Scientist: The target is a GIY-YIG nuclease family protein from Cytophagales, possibly just one domain of it: MNRKGDRKKKPGEIEIQMEDVEIILGDDVVHLDKIINIVYCARCEVGYNSTIENYTIYLNKLDDILFVGQCAKCKNQVARYVETGENHSKAEVARHIRTIKKEFKVIKAKKL

The starting design is a 66-residue minibinder: MKFKSWKDLIEYLEKEKGIKPDSKIIIKLVKYAFYMFQEYLEDVGAKDEDEEEDEEILVAIVLRLQ

Predicted complex (target, then binder):
């Protein structure tokens, strides 16, 4: 009975925004179009030719970026991993973003 | 507020903490932290009596970026 688009975070995952992705990717931000347009959809395509849309973005505990959304053609749920955690420089940036987000979340919760 | 912009925060880090962020990526992270701080202040309805404490928190977060 899950609502459409309501995926629960896995342990160690945080939800991030596209602005966070851009900082983590650095110069590789020029490849974002390929990332979101070269996605596997098991239902409607063989080969990586689907576009992911209506997605939520996560940073997982390995400092990889995960897009979870819908195939633009058939609306089947699809996901796209970017292995930023395998790049030491990008993983360091991801850890800093995680720390910044966590710290402000904690102090905001204490004041509310 | 001691920090009107992220550039004031950079200047403060150099003058008061002896830290000069000089990589493009670290500078982006400092700007990011400053904007997250501004959002935090809005979300909690920051009070004048908390200003120094809030600023110390921001500085502590940014110092962890090296």

How does it sit?

Colleague: Its second and third helices lie against a mostly helical site. Binder Y32 reaches target D20 and I23, the middle of helix 2 covers target I100 and F104, and acidic binder residues pair with target K108 and K111. All structures and binding changes here are computed predictions, unconfirmed by measurement.

Scientist: With that design as our reference, take R64K. In helix 3, R64 forms a salt bridge with target E103. Is binding diminished in this mutant?

Colleague: No, it is predicted to be undiminished. Lysine keeps the bridge, so either positive side chain seems to serve. Binder Y40 loses a hydrogen bond to target K111 at no apparent cost. The reference stays.

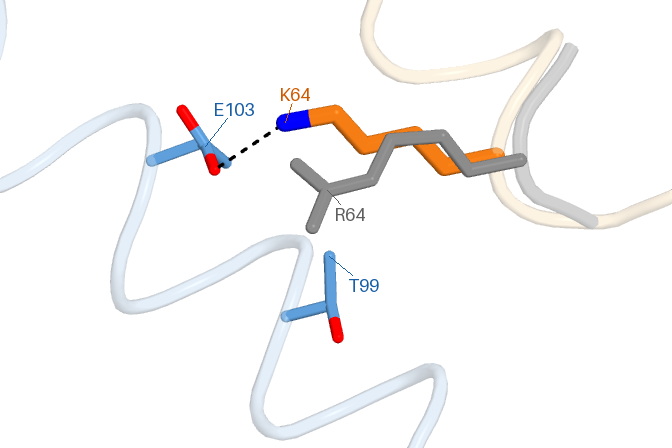
R64K near target T99 and E103, with the old side chain gray, the new one orange and target residues blue. Here and below, any dashes link polar atoms that lie close in one sampled model; a bond that most other predictions lack is treated as absent in the text.

Scientist: In helix 2, L29 touches target H96, while Y32 hydrogen-bonds to target D20 and K101 and lies against I23, I97 and I100. Were the binder to carry L29R+Y32Q, how would it fare?

Colleague: Likely far worse than the reference. The mutant has no reliable modelled placement on the target. Two polar replacements may strip away hydrophobic contact, but their effects cannot be separated.

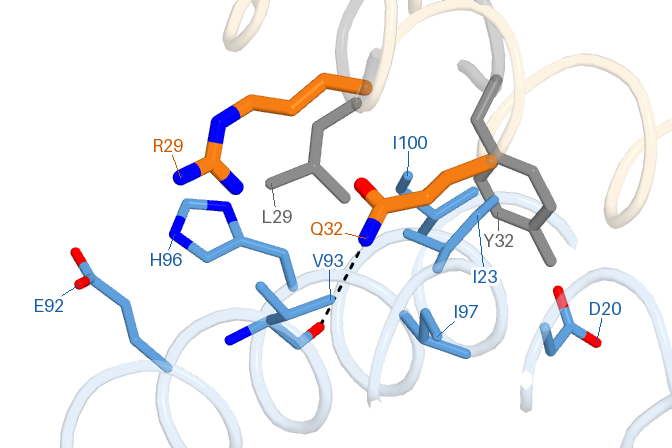
L29R+Y32Q with target D20, I23, H96, I97 and I100.

Scientist: F37, also in helix 2, rests against target F104. Describe how the F37L mutant binds.

Colleague: Far more weakly than the reference, by prediction, and how it would dock is uncertain. Leucine is still hydrophobic, so the size or flat face of the aromatic ring probably matters beside F104.

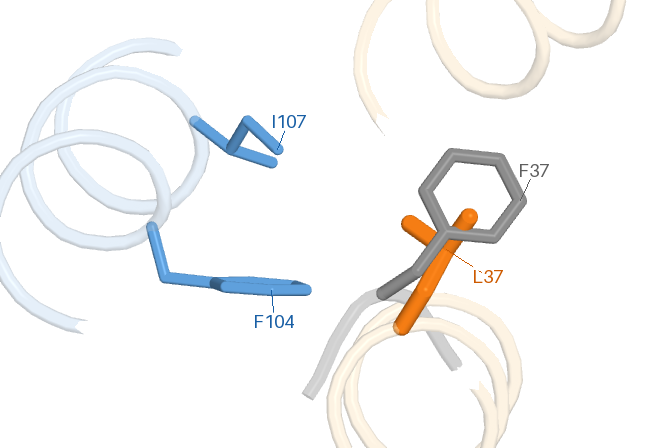
F37L beside target F104 and I107.

Scientist: A33, a helical turn earlier, touches target I100. Does A33M lose or gain affinity?

Colleague: It loses a great deal of predicted affinity. Methionine still touches I100, but binder M36 no longer does, and the Y40 hydrogen bond goes. I infer that the space is too tight for a long side chain.

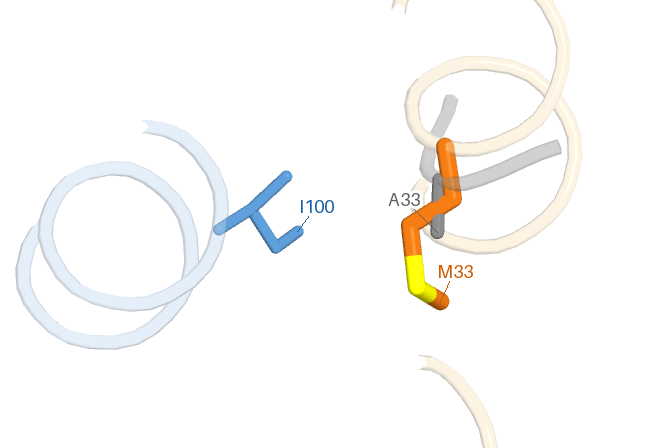
A33M facing target I100.

Scientist: Characterise the effect of A33G+I61W. Alanine meets target I100, and I61 in helix 3 lies against target E103 and F104.

Colleague: Very unfavourable: modelled binding suffers badly. Glycine only grazes I100. Tryptophan instead contacts target H96, T99 and I100, hydrogen-bonding to the H96 backbone, while binder L65 loses I100. Glycine may loosen the helix, or the large ring may displace its neighbours; either could be responsible.

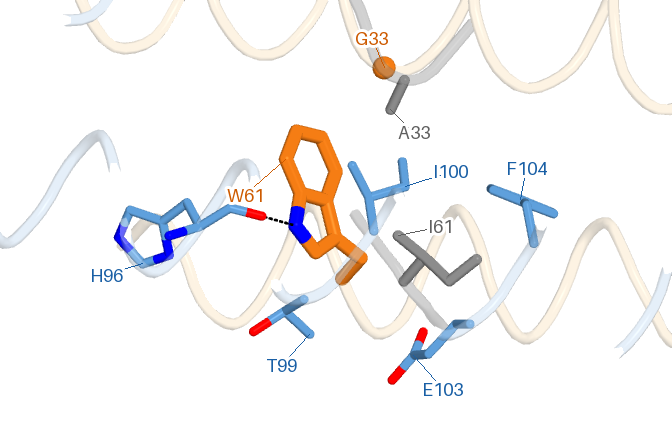
A33G+I61W among target H96, T99, I100, E103 and F104.

Scientist: Now I61L, replacing that same isoleucine against target E103 and F104. Is binding diminished?

Colleague: No, the prediction is about level. Leucine keeps both contacts and adds target I100. A hydrophobic side chain of similar size apparently fits, but the reference keeps isoleucine.

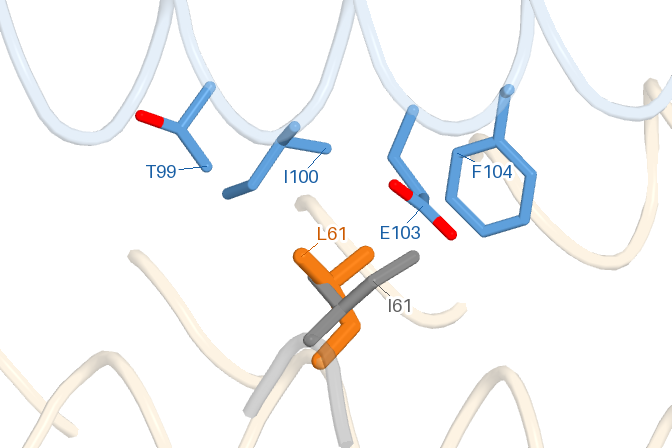
I61L near target I100, E103 and F104.

Scientist: D50 in helix 3 makes a salt bridge with target K111. How would a binder carrying D50N fare?

Colleague: Likely on par with the reference, which stays. Asparagine makes no lasting target contact, and the Y40 hydrogen bond and the L65 contact with target I100 disappear. Binder D48 now pairs with K111, however, which may compensate.

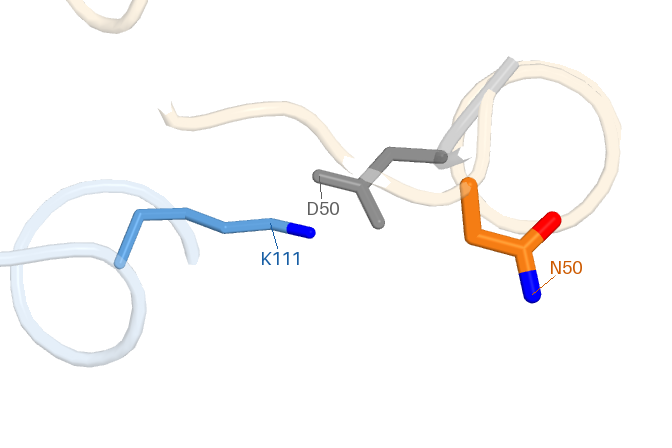
D50N near target K111.

Scientist: Y40 in helix 2 lies across target F104, I107, K108 and K111, hydrogen-bonding to the last. Describe how Y40R binds.

Colleague: It is expected to bind far more weakly than the reference, and no trustworthy arrangement of the complex emerges. Arginine removes a broad ring and brings positive charge toward two target lysines, both plausible penalties.

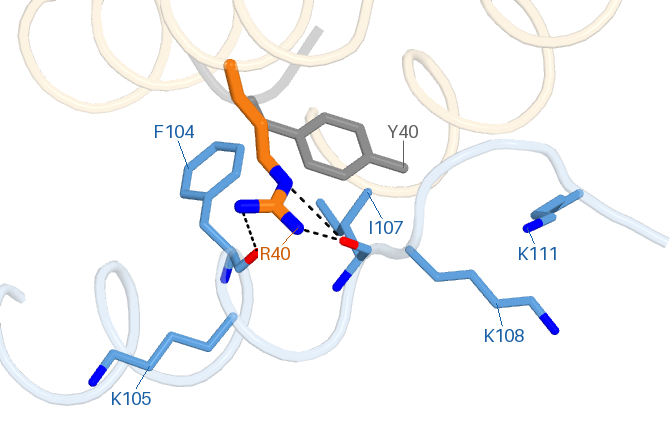
Y40R with target F104, I107, K108 and K111.

Scientist: V44, further along helix 2, touches target K108 and K111. Does V44Y lose or gain affinity?

Colleague: It loses affinity in the prediction. Tyrosine retains only K108. Binder D43 gives up its packing and salt bridge with that lysine, and M36 loses target I100. The bulky ring probably disrupts the fit at this end.

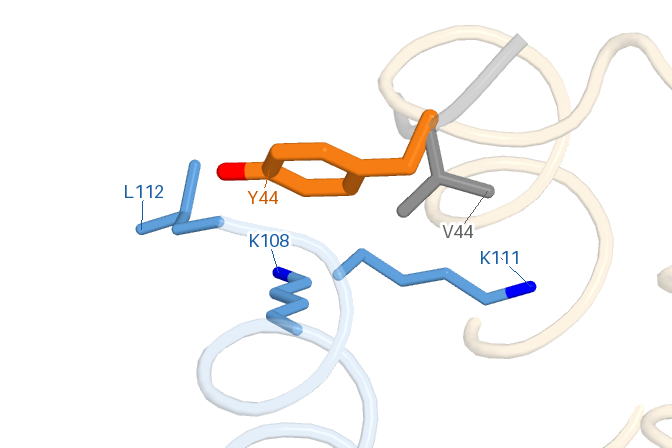
V44Y near target K108, K111 and L112.

Scientist: Characterise Y32R. This is the tyrosine that hydrogen-bonds to target D20 and K101 and touches I23, I97 and I100.

Colleague: Favourable: predicted binding improves, and this mutant becomes the reference. Arginine forms a salt bridge with D20 and lies against target E19 and I23. Binder K28 gains contact with I23, and L29 with I97. Matching this acidic patch seems to outweigh both the lost ring and the positive charge of nearby target K101.

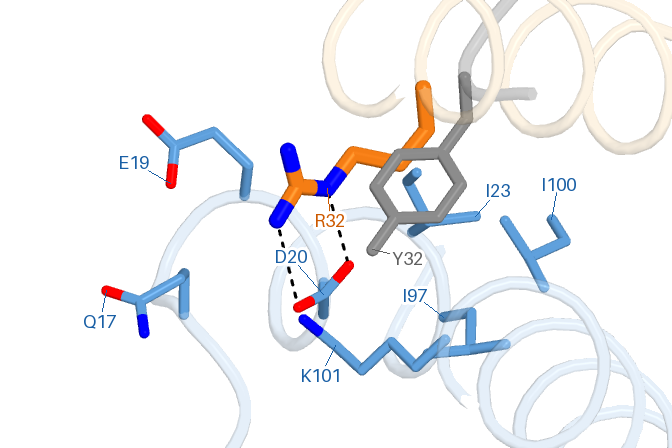
Y32R among target E19, D20, I23, I97, I100 and K101.

Scientist: On that new reference, consider A33L+L58P. A33 meets target I100, and L58 in helix 3 only brushes target F104. Is binding diminished?

Colleague: Yes, the prediction is greatly diminished binding, with no dependable docked position. Leucine may crowd position 33, as methionine seemed to, and proline tends to break helices. The blame cannot be assigned to either alone.

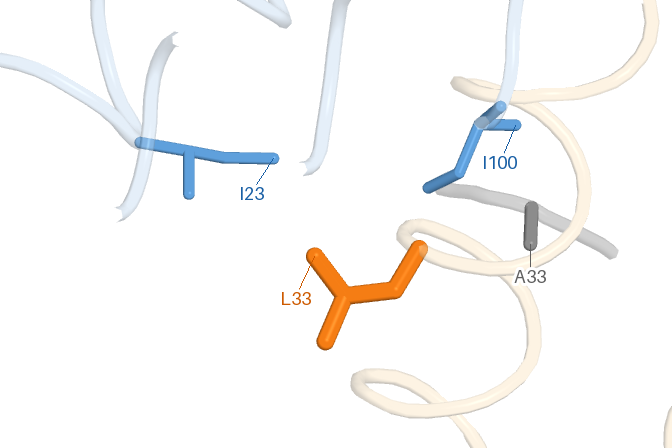
A33L near target I23 and I100, with the mutant laid onto the earlier design's pose.

Scientist: Y40 still spans target F104, I107, K108 and K111. Were the binder to carry Y40H, how would it fare?

Colleague: Likely worse than the reference. Histidine reaches only I107, and binder D43 and V44 both stop packing against K108. A smaller, more polar ring apparently cannot cover the same surface.

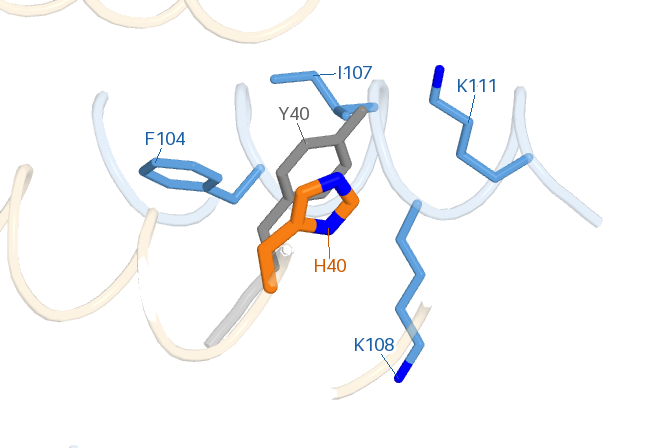
Y40H beside target F104, I107, K108 and K111.

Scientist: Describe how L29I+Y40D binds. L29 now touches target I23, H96 and I97, and Y40 has the contacts just described.

Colleague: Far more weakly than the reference, as modelled. Isoleucine keeps only H96. Aspartate touches only K108, forming a salt bridge, while binder D43 and V44 lose their packing there and L65 loses target I100. The new charge pair seems unable to offset so much lost packing, though both mutations could contribute.

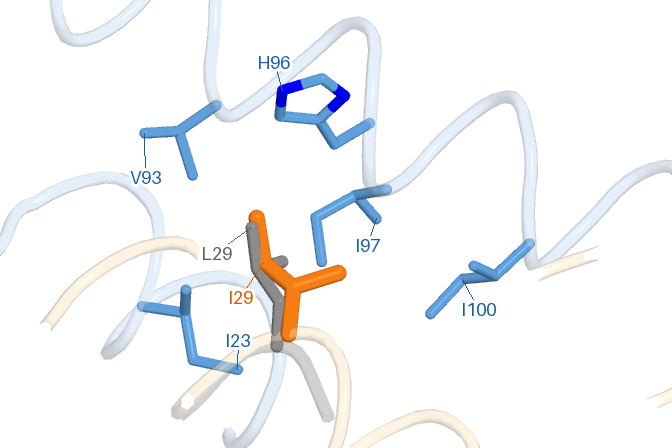
L29I near target I23, H96, I97 and I100.

Scientist: M36 in helix 2 contacts target I100, K101 and F104, and I57 in helix 3 contacts target I107. Does M36V+I57Q lose or gain affinity?

Colleague: It gains predicted affinity and becomes the reference, with Y32R retained. Valine keeps I100 and F104 but leaves K101, and glutamine still touches I107. Binder L58 now packs against F104, and R64 against target E103. A shorter side chain at 36 might let the helices settle closer, but neither mutation can be credited separately.

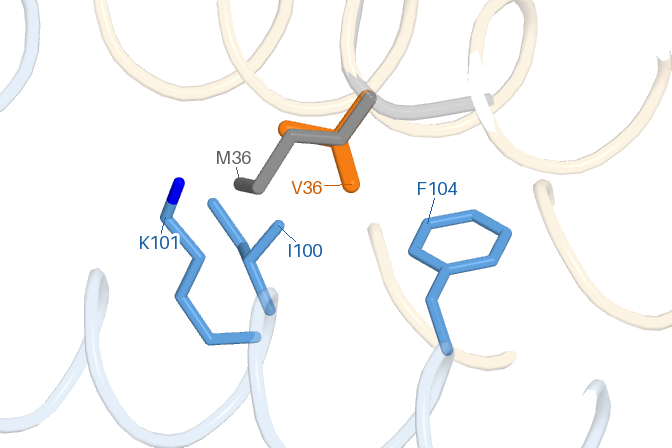
M36V against target I100, K101 and F104.

Scientist: R64 now both lies against target E103 and forms a salt bridge with it. Characterise R64Y.

Colleague: Unfavourable: computed binding suffers. Tyrosine touches target T99 instead of E103, and binder V44 loses target K111. Since lysine was tolerated earlier, positive charge is probably what this position needs.

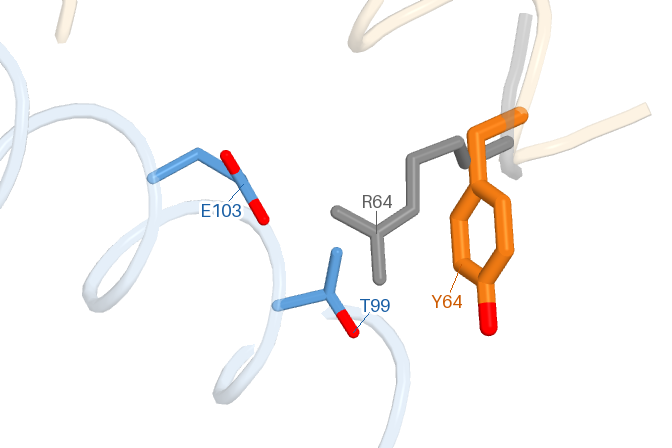
R64Y near target T99 and E103.

Scientist: K28 in helix 2 touches target I23. Is binding diminished in the K28A mutant?

Colleague: No, it is expected to be undiminished. Alanine still touches I23, suggesting that lysine's length and charge add little. The reference keeps K28.

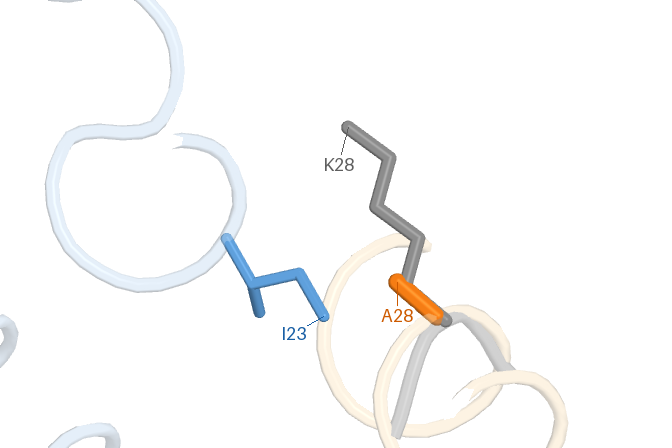
K28A beside target I23.

Scientist: How would I25K+K28A fare? I25, also in helix 2, meets target V93, and K28 meets target I23.

Colleague: Likely on par with the reference, so neither mutation is kept. Both contacts persist. Lysine's hydrocarbon stem can presumably stand in for isoleucine at this edge of the site.

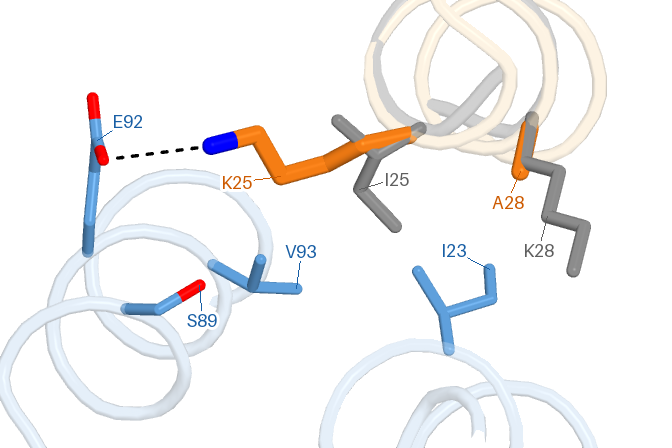
I25K+K28A near target I23, S89, E92 and V93.

Scientist: Which design is best overall?

Colleague: The one carrying Y32R+M36V+I57Q. It is predicted to bind far better than the start, and its interface is modelled with confidence.

Its sequence is: MKFKSWKDLIEYLEKEKGIKPDSKIIIKLVKRAFYVFQEYLEDVGAKDEDEEEDEEQLVAIVLRLQ

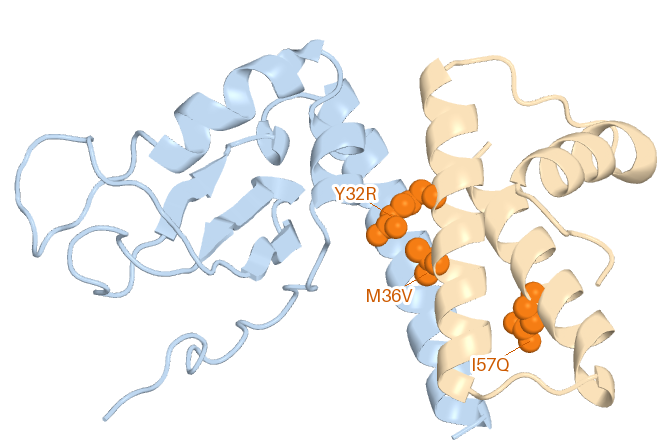
The whole final complex, with the target pale blue, the binder pale orange and side chains that differ from the start as orange spheres.

Scientist: So what does this target want from a binder?

Colleague: The predictions favor a close hydrophobic fit over target I100, F104 and I107, flanked by complementary charges. In the binder, that means small alanine at 33, phenylalanine at 37 and tyrosine at 40, with compact valine at 44 and isoleucine or leucine at 61. Valine at 36 and glutamine at 57 are favored as a pair. Leucine at 29 covers target I23, H96 and I97, though it is never changed alone.

For charge, they favor arginine at 32 facing target D20, arginine or lysine at 64 facing target E103, and acidic residues such as D43 and D54 facing target K108 and K111. Binder positions 25, 28 and 50 tolerate the changes tried.

They argue against extra bulk at 33 or 44, giving up the large rings at 37 or 40, and removing the charge at 64. Glycine at 33, proline at 58 and tryptophan at 61 also warrant caution, although each appears only alongside another mutation.